# Nanobody mutations against an Alkalibacillus SLAP domain-containing protein

Target sequence: MQRLMFEPKWDKTIADQDRKWIKAQFNQLIFADDSSIQFTILKHAYNHRNHLLVTVLIHNLSDQPVRLDSTIIDWANQATGTFTVPIDIQAKHSMPWTFIFTDYKTPIDEDDELVIRGWCKKS

Starting nanobody, numbered sequentially: QVQLVETGGGLVQAGGSLRLSCAASGRTSSLDAMAWFRQAPGTEREFVALINRGGGTAYADSVKGRFVISRDNDKNMAYLQMNSLKSEDTAIYYCGAELRRKGSRYVVKVSDFYWGQGTQVTVSS

Predicted complex (target, then binder):
Amino acid sequence: MQRLMFEPKWDKTIADQDRKWIKAQFNQLIFADDSSIQFTILKHAYNHRNHLLVTVLIHNLSDQPVRLDSTIIDWANQATGTFTVPIDIQAKHSMPWTFIFTDYKTPIDEDDELVIRGWCKKS
Amino acid sequence: QVQLVETGGGLVQAGGSLRLSCAASGRTSSLDAMAWFRQAPGTEREFVALINRGGGTAYADSVKGRFVISRDNDKNMAYLQMNSLKSEDTAIYYCGAELRRKGSRYVVKVSDFYWGQGTQVTVSS
Repeated sequence: MQRLMFEPKWDKTIADQDRKWIKAQFNQLIFADDSSIQFTILKHAYNHRNHLLVTVLIHNLSDQPVRLDSTIIDWANQATGTFTVPIDIQAKHSMPWTFIFTDYKTPIDEDDELVIRGWCKKS
Repeated sequence: QVQLVETGGGLVQAGGSLRLSCAASGRTSSLDAMAWFRQAPGTEREFVALINRGGGTAYADSVKGRFVISRDNDKNMAYLQMNSLKSEDTAIYYCGAELRRKGSRYVVKVSDFYWGQGTQVTVSS
């Protein structure tokens, strides 16, 4: 059974309404049989420097903890970046996270998938 | 814009079997997930089974081992084979579907579903 987790610093600082909203988004998800890392896009926004902030759920559908270290993530033809998530995502856990892309193409289409193009093995 | 029509509901004795069908029409080239939900009086609609375009499946714990979901992508059909039926399986069964431009998602968001009108399944003891 897939469970929701929060990164500890995120957990201490998130507003109650955002926590409730993320839980509601997670509870609408059905997890088909698979053993990969997958993403659900929750929302996107732009900061004052015009960087694209993409808030996702990172789903570890496998039976092993996973760390995203220097992991190349593409958002279709819209954006690409290399990211490190600072903790392990536990087996069968989903974790909210925000990726920041400095180069991207507009308009943004949230129906496009985030895909790992390259990644480091962990555990 | 997809339309879903459920068939195959009816009255069946406990321990019996029933097979539901869901036919999709309209923008069917974009179909990805097809799913069954059910709702008994006084309850919220609950998940039963899901199959995506790639054949990935999910089942509610209450139906695992008794129900089997399948699909025919060429005919835009999904099927629910229900075996070893119990009185607590009595409900209106709804077919739901999600549209995607391409690919098969293994983490499926229910809020994006289109729904059929439902078919009644009644299990007598």

All structures and outcomes here are computed predictions, not binding measurements.

## 1. R101I/K109T

Problem: In the nanobody's CDR3, R101 forms salt bridges with target D109, D111 and D112, while K109 packs against target L29. Is R101I/K109T predicted to bind more strongly or more weakly than the reference, the best design so far?

Solution: Far more weakly, so the starting design stays. No reliable pose emerges. Losing charge pairing is a plausible cause, but neither mutation is tested alone.

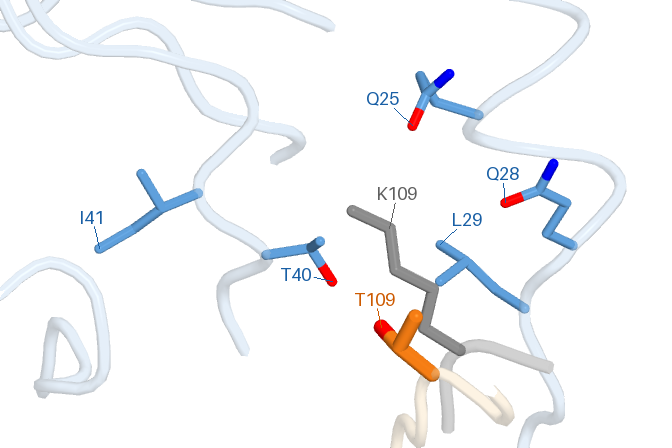
K109T near target Q25, Q28, L29, T40 and I41, with the old side chain gray, the new one orange and target residues blue. Dashes in these pictures mark polar contacts in a single prediction; the description keeps to bonds found in a majority of the models.

## 2. R105K

Problem: CDR3's R105 only grazes target D111 and E113. Classify the predicted effect of R105K on binding as increased, decreased or unchanged.

Solution: Sharply decreased, and the mutant is dropped. Its position on the target becomes uncertain although the charge is conserved, which arginine's faint contacts do not explain.

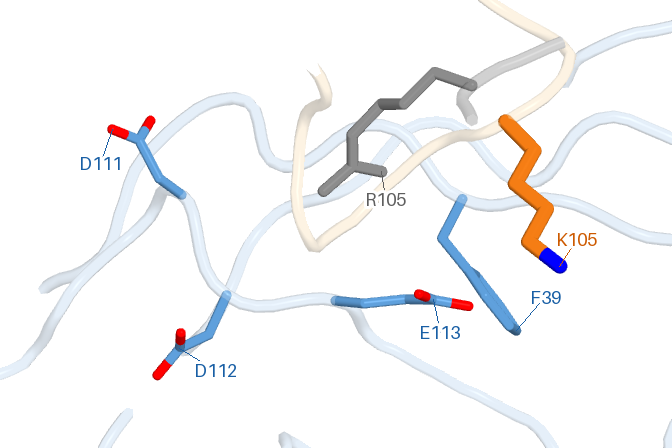
R105K with target F39, D111, D112 and E113.

## 3. G56S/S104P/R105K/Y106P

Problem: CDR2's G56 brushes target A32. In CDR3, S104 has no lasting contact, R105 grazes target D111 and E113, and Y106 lies against target A32 and D34, sharing a backbone hydrogen bond with A32. Which ranks higher in predicted binding, G56S/S104P/R105K/Y106P or the reference?

Solution: The mutant, which becomes the reference. S56 and K105 hydrogen-bond to the target backbone at D33 and F39, respectively. P106 keeps the backbone bond and packs against target D34, Q38 and L61, which V107 releases. P104 makes no lasting contact. The prolines may stiffen CDR3 into a shape that accommodates K105, harmful on its own, but no single mutation can be credited.

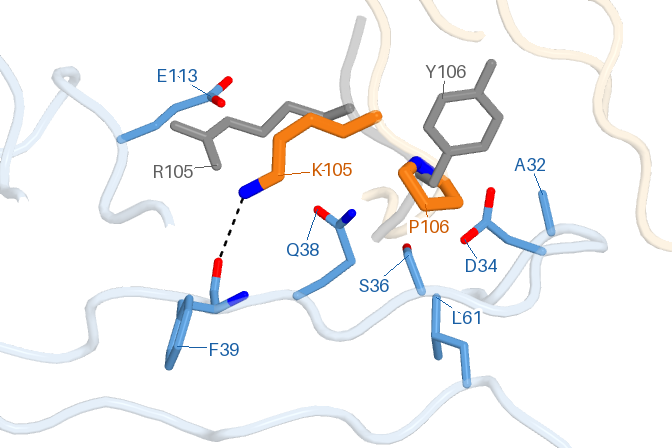
Y106P and R105K with target A32, D34, S36, Q38, F39, L61 and E113.

## 4. V107E

Problem: CDR3's V107 nestles among target L29, F31, Q38 and H59. What verdict would you give V107E for predicted binding?

Solution: Very unfavorable, and the reference stands. No dependable pose is found, probably because this largely nonpolar patch cannot compensate a carboxylate for losing its water.

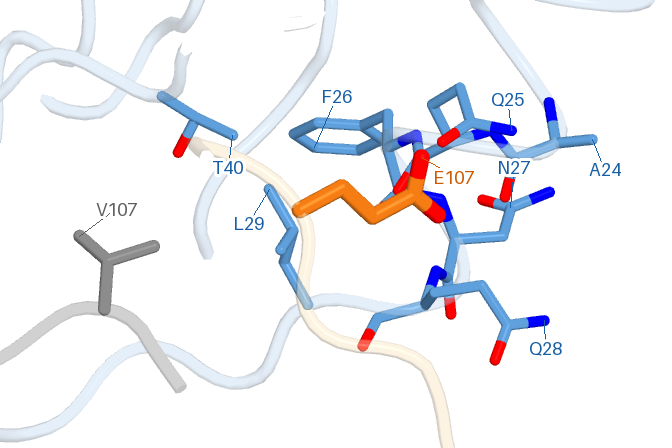
V107E laid onto the reference's pose, with target A24, Q25, F26, N27, Q28, L29 and T40.

## 5. S56G/P104S/P106G/V107D

Problem: S56 bonds to target D33's backbone, P104 has no lasting partner, P106 rests on target D34, Q38 and L61, and V107 occupies the target's L29/F31 patch. Is S56G/P104S/P106G/V107D expected to be a stronger or weaker binder?

Solution: A much weaker one, with no trustworthy pose, so it is discarded. An acid at 107 may again be responsible, though removing the prolines and serine's hydroxyl could contribute.

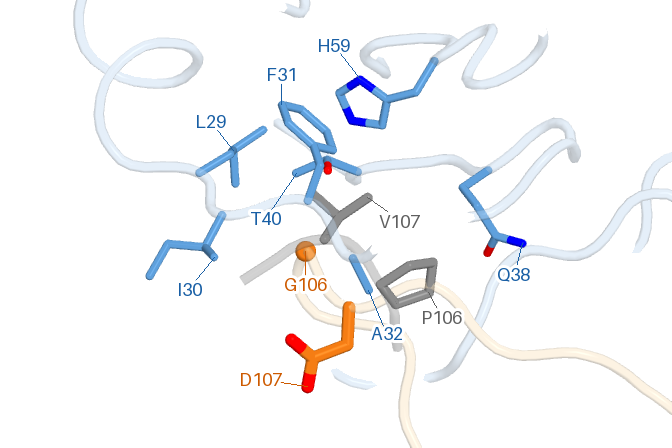
V107D and P106G with target L29, I30, F31, A32, Q38, T40 and H59.

## 6. S56H/P106Q/V107Y/V108W

Problem: S56, P106 and V107 sit as before, and CDR3's V108 shares a backbone hydrogen bond with target I30. Does S56H/P106Q/V107Y/V108W increase, decrease or preserve predicted binding?

Solution: It decreases greatly, and the reference stays. New contacts do form: H56 hydrogen-bonds to target D34, Q106 to target S36, and Y107 to target F39 and E113, while W108 covers target I30, F31 and A32. However, Y107 leaves target L29 and H59, suggesting that the added bulk disturbs the fit.

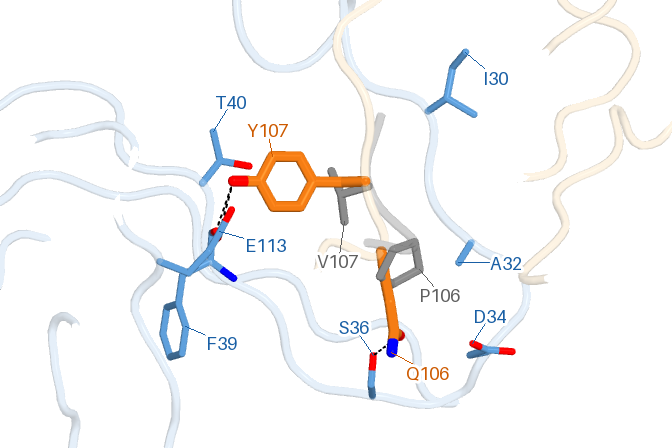
V107Y and P106Q with target I30, A32, D34, S36, F39, T40 and E113.

## 7. S56A/S111G

Problem: S56 bonds to target D33's backbone, and CDR3's S111 leans on target Q28. Rank S56A/S111G against the reference for predicted binding.

Solution: The reference stays far ahead, and the mutant has no reliable pose. Alanine lacks serine's hydroxyl and glycine may loosen CDR3, so either could matter.

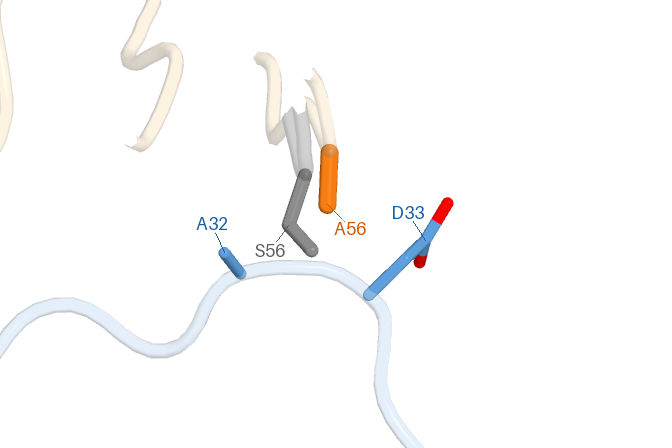
S56A laid onto the reference's pose, with target A32 and D33.

## 8. L50V/E98T

Problem: CDR2's L50 packs against target I30, while CDR3's E98 has no persistent target contact. What is the verdict on L50V/E98T for predicted binding?

Solution: Favorable, and it becomes the reference. V50 still meets target I30, now joined by the nanobody's F113, while T98 stays out of contact. K105 gains a salt bridge with target E113, and V107 regains target L61. A smaller residue may seat I30 better, or losing a negative charge may suit this acidic target. The pair does not separate these possibilities.

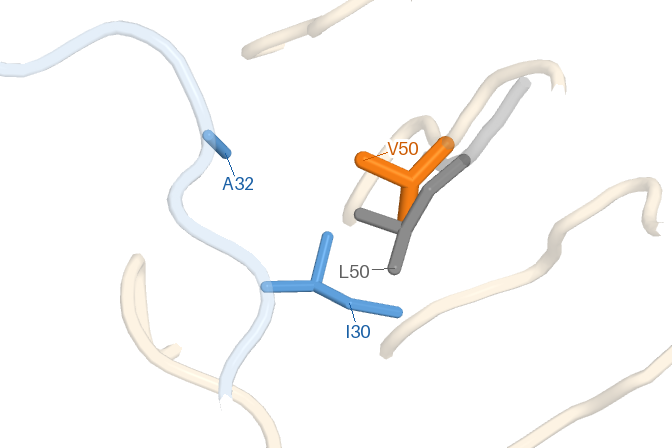
L50V with target I30 and A32.

## 9. N52H/A58F

Problem: In CDR2, N52 has no stable partner and A58 skims target F31 and A32. Which better describes N52H/A58F in the model, a stronger binder or a weaker one?

Solution: A far weaker one, and it is set aside. H52 packs against target A32 and F58 against target F31, but S56's hydrogen bond and K105's salt bridge disappear. The rings probably crowd this stretch of the target.

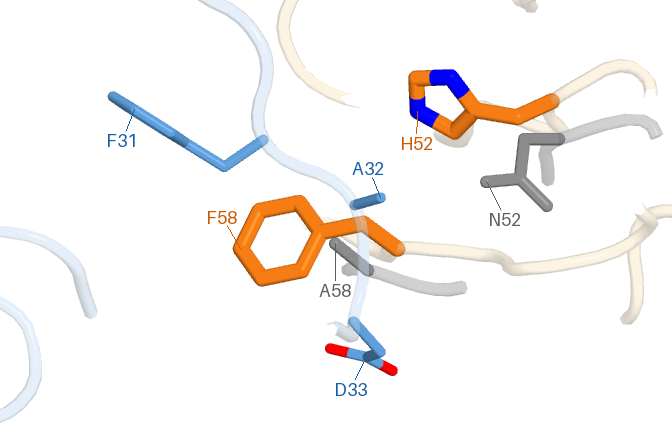
A58F and N52H with target F31, A32 and D33.

## 10. P106I/V110E

Problem: P106 rests on target D34, Q38 and L61. CDR3's V110 contacts target Q28 and I30, with a backbone hydrogen bond to Q28. Classify the predicted effect of P106I/V110E on binding.

Solution: Decreased, so the reference stays. Both positions keep their backbone bonds, and the nanobody's R100 gains a salt bridge with target D111. Yet I106 misses target L61, E110 misses target I30, and S56's bond is lost. Poorer nonpolar packing may outweigh the gain.

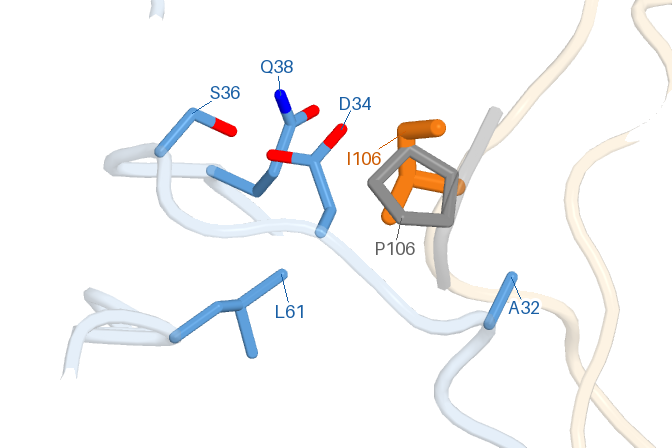
P106I with target A32, D34, S36, Q38 and L61.

## 11. S56L

Problem: S56 hydrogen-bonds to target D33's backbone. Which is predicted to bind more strongly, S56L or the reference?

Solution: The reference, which is retained. L56 packs against target D34 but cannot replace the hydrogen bond, and the nanobody's V107 and F113 lose target L61 and I30, respectively. A small polar side chain seems better suited to this acidic loop.

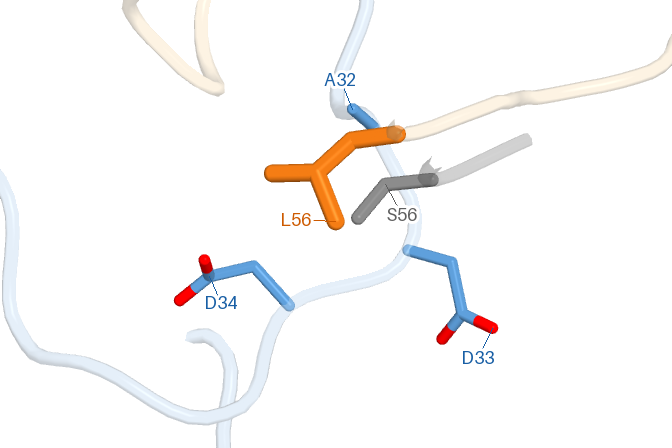
S56L with target A32, D33 and D34.

## 12. N52R/P106G/V110K/S111Y

Problem: N52 lacks a partner, P106 rests on target D34, Q38 and L61, V110 contacts target Q28 and I30, and S111 grazes target Q28. What verdict does N52R/P106G/V110K/S111Y earn for predicted binding?

Solution: Strongly unfavorable, and it is dropped. R52 merely brushes target A32, K110 bonds to target N27's backbone, and Y111 meets target Q28. G106 retains only its backbone bond, while R100 and K105 lose their salt bridges to target E113. These losses may dominate, though the cause is not isolated.

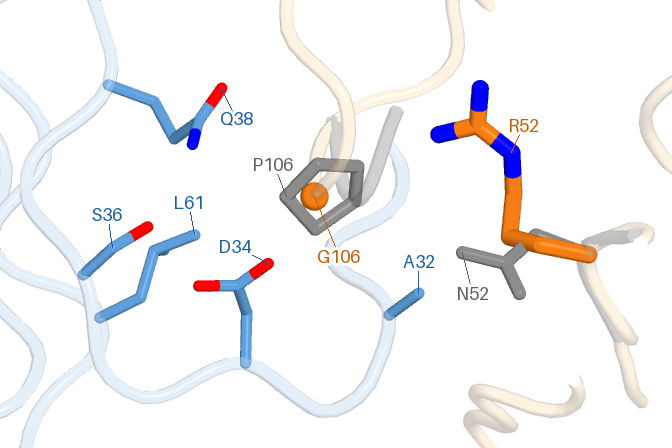
P106G and N52R with target A32, D34, S36, Q38 and L61.

## 13. V107F

Problem: V107 now touches target L29, F31, Q38, H59 and L61. Is V107F modelled as a stronger or weaker binder?

Solution: A weaker one, so valine stays. F107 reaches the same residues except L61, but V50's packing, S56's hydrogen bond and K105's salt bridge vanish. The ring is suitably nonpolar but probably too large.

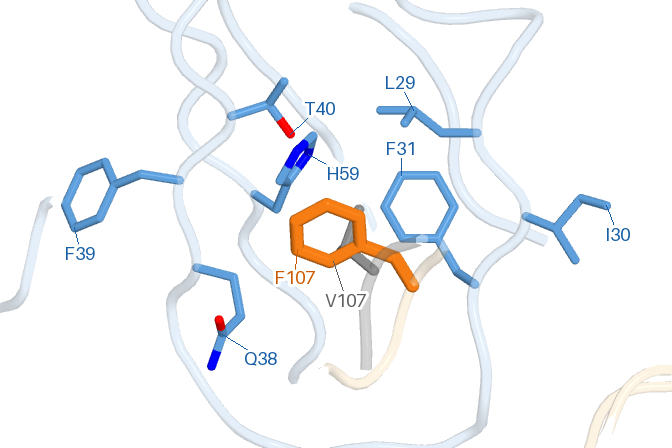
V107F with target L29, I30, F31, Q38, F39, T40 and H59.

## 14. P106N

Problem: P106 bonds through its backbone to target A32 and rests on target D34, Q38 and L61. Does predicted binding rise, fall or hold with P106N?

Solution: It falls, and proline stays. N106 keeps the backbone bond and hydrogen-bonds to target D34, but leaves target Q38 and L61. Proline's packing and rigidity appear to be worth more than the polar contact.

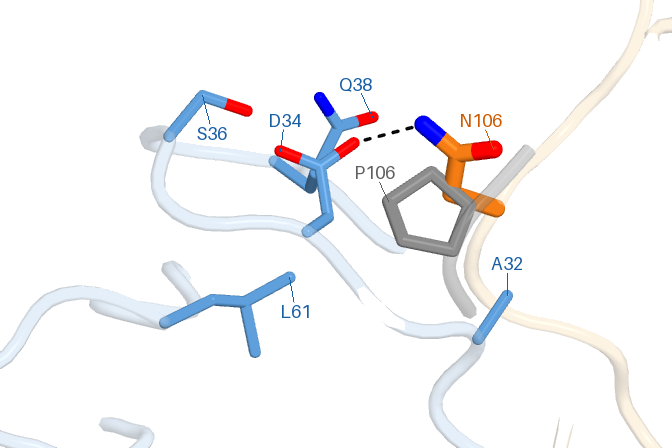
P106N with target A32, D34, S36, Q38 and L61.

## 15. F113L

Problem: CDR3's F113 packs against target I30. Rank F113L against the reference for predicted binding.

Solution: The mutant appears stronger and becomes the reference. L113 has no lasting target contact and V107 lets go of target L61, so the contacts do not explain the gain.

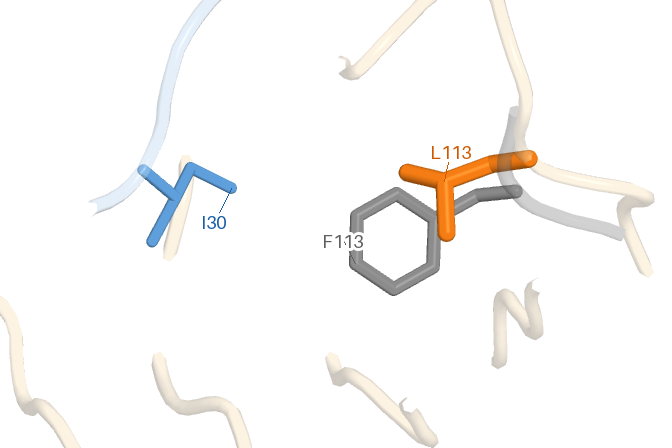
F113L with target I30.

## 16. T57D/R100N/K102H/P106W

Problem: CDR2's T57 shares a backbone hydrogen bond with target D33. In CDR3, R100 forms a salt bridge with target E113, K102 grazes target D111, D112 and E113, and P106 rests on target D34, Q38 and L61. What is the verdict on T57D/R100N/K102H/P106W for predicted binding?

Solution: Unfavorable, and the reference stands. D57 keeps its backbone bond, H102 hydrogen-bonds to target D112, and W106 to target D33 and D34. However, R100's salt bridge, the packing of position 106 on target L61, and the hydrogen bonds from S56 and K105 are lost. Reduced positive charge against an acidic surface may contribute.

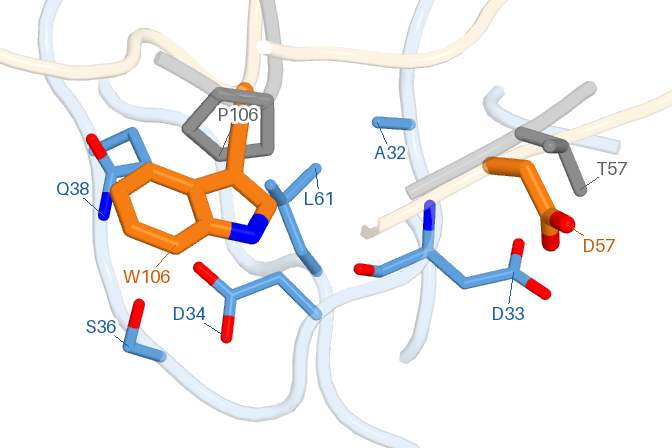
P106W and T57D with target A32, D33, D34, S36, Q38 and L61.

## What this target wants from a binder

The best design is mutant 15, carrying L50V/G56S/E98T/S104P/R105K/Y106P/F113L. It is predicted to bind far better than the start, with a confidently modelled interface.

Final sequence: QVQLVETGGGLVQAGGSLRLSCAASGRTSSLDAMAWFRQAPGTEREFVAVINRGGSTAYADSVKGRFVISRDNDKNMAYLQMNSLKSEDTAIYYCGATLRRKGPKPVVKVSDLYWGQGTQVTVSS

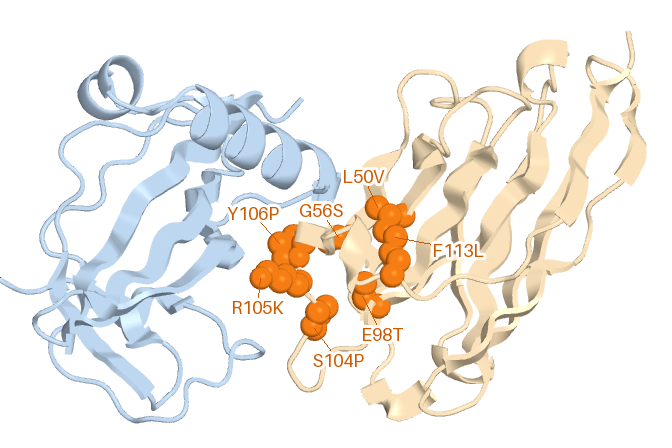
The whole final complex, with the target pale blue, the nanobody pale orange and side chains that differ from the start as orange spheres.

The predictions favor a nanobody that follows the target's Q28–D33 stretch, with backbone hydrogen bonds from V110, V108, P106 and T57. Framework F37 and F47 join V110 around target I30, and K109 lies against target L29. Position 107 suits a compact nonpolar valine, 106 a proline, and 56 a small hydrogen-bonding serine. Positively charged R100, R101 and K105 complement target D109 and E113, although K105 appears in improved designs only alongside S56, P104 and P106.

The predictions disfavor an acid or aromatic ring at 107, leucine at 56 and asparagine at 106. Combinations that crowd CDR2 or strip positive charge from CDR3 also fare poorly, and new contacts are no assurance of stronger predicted binding when they displace existing ones.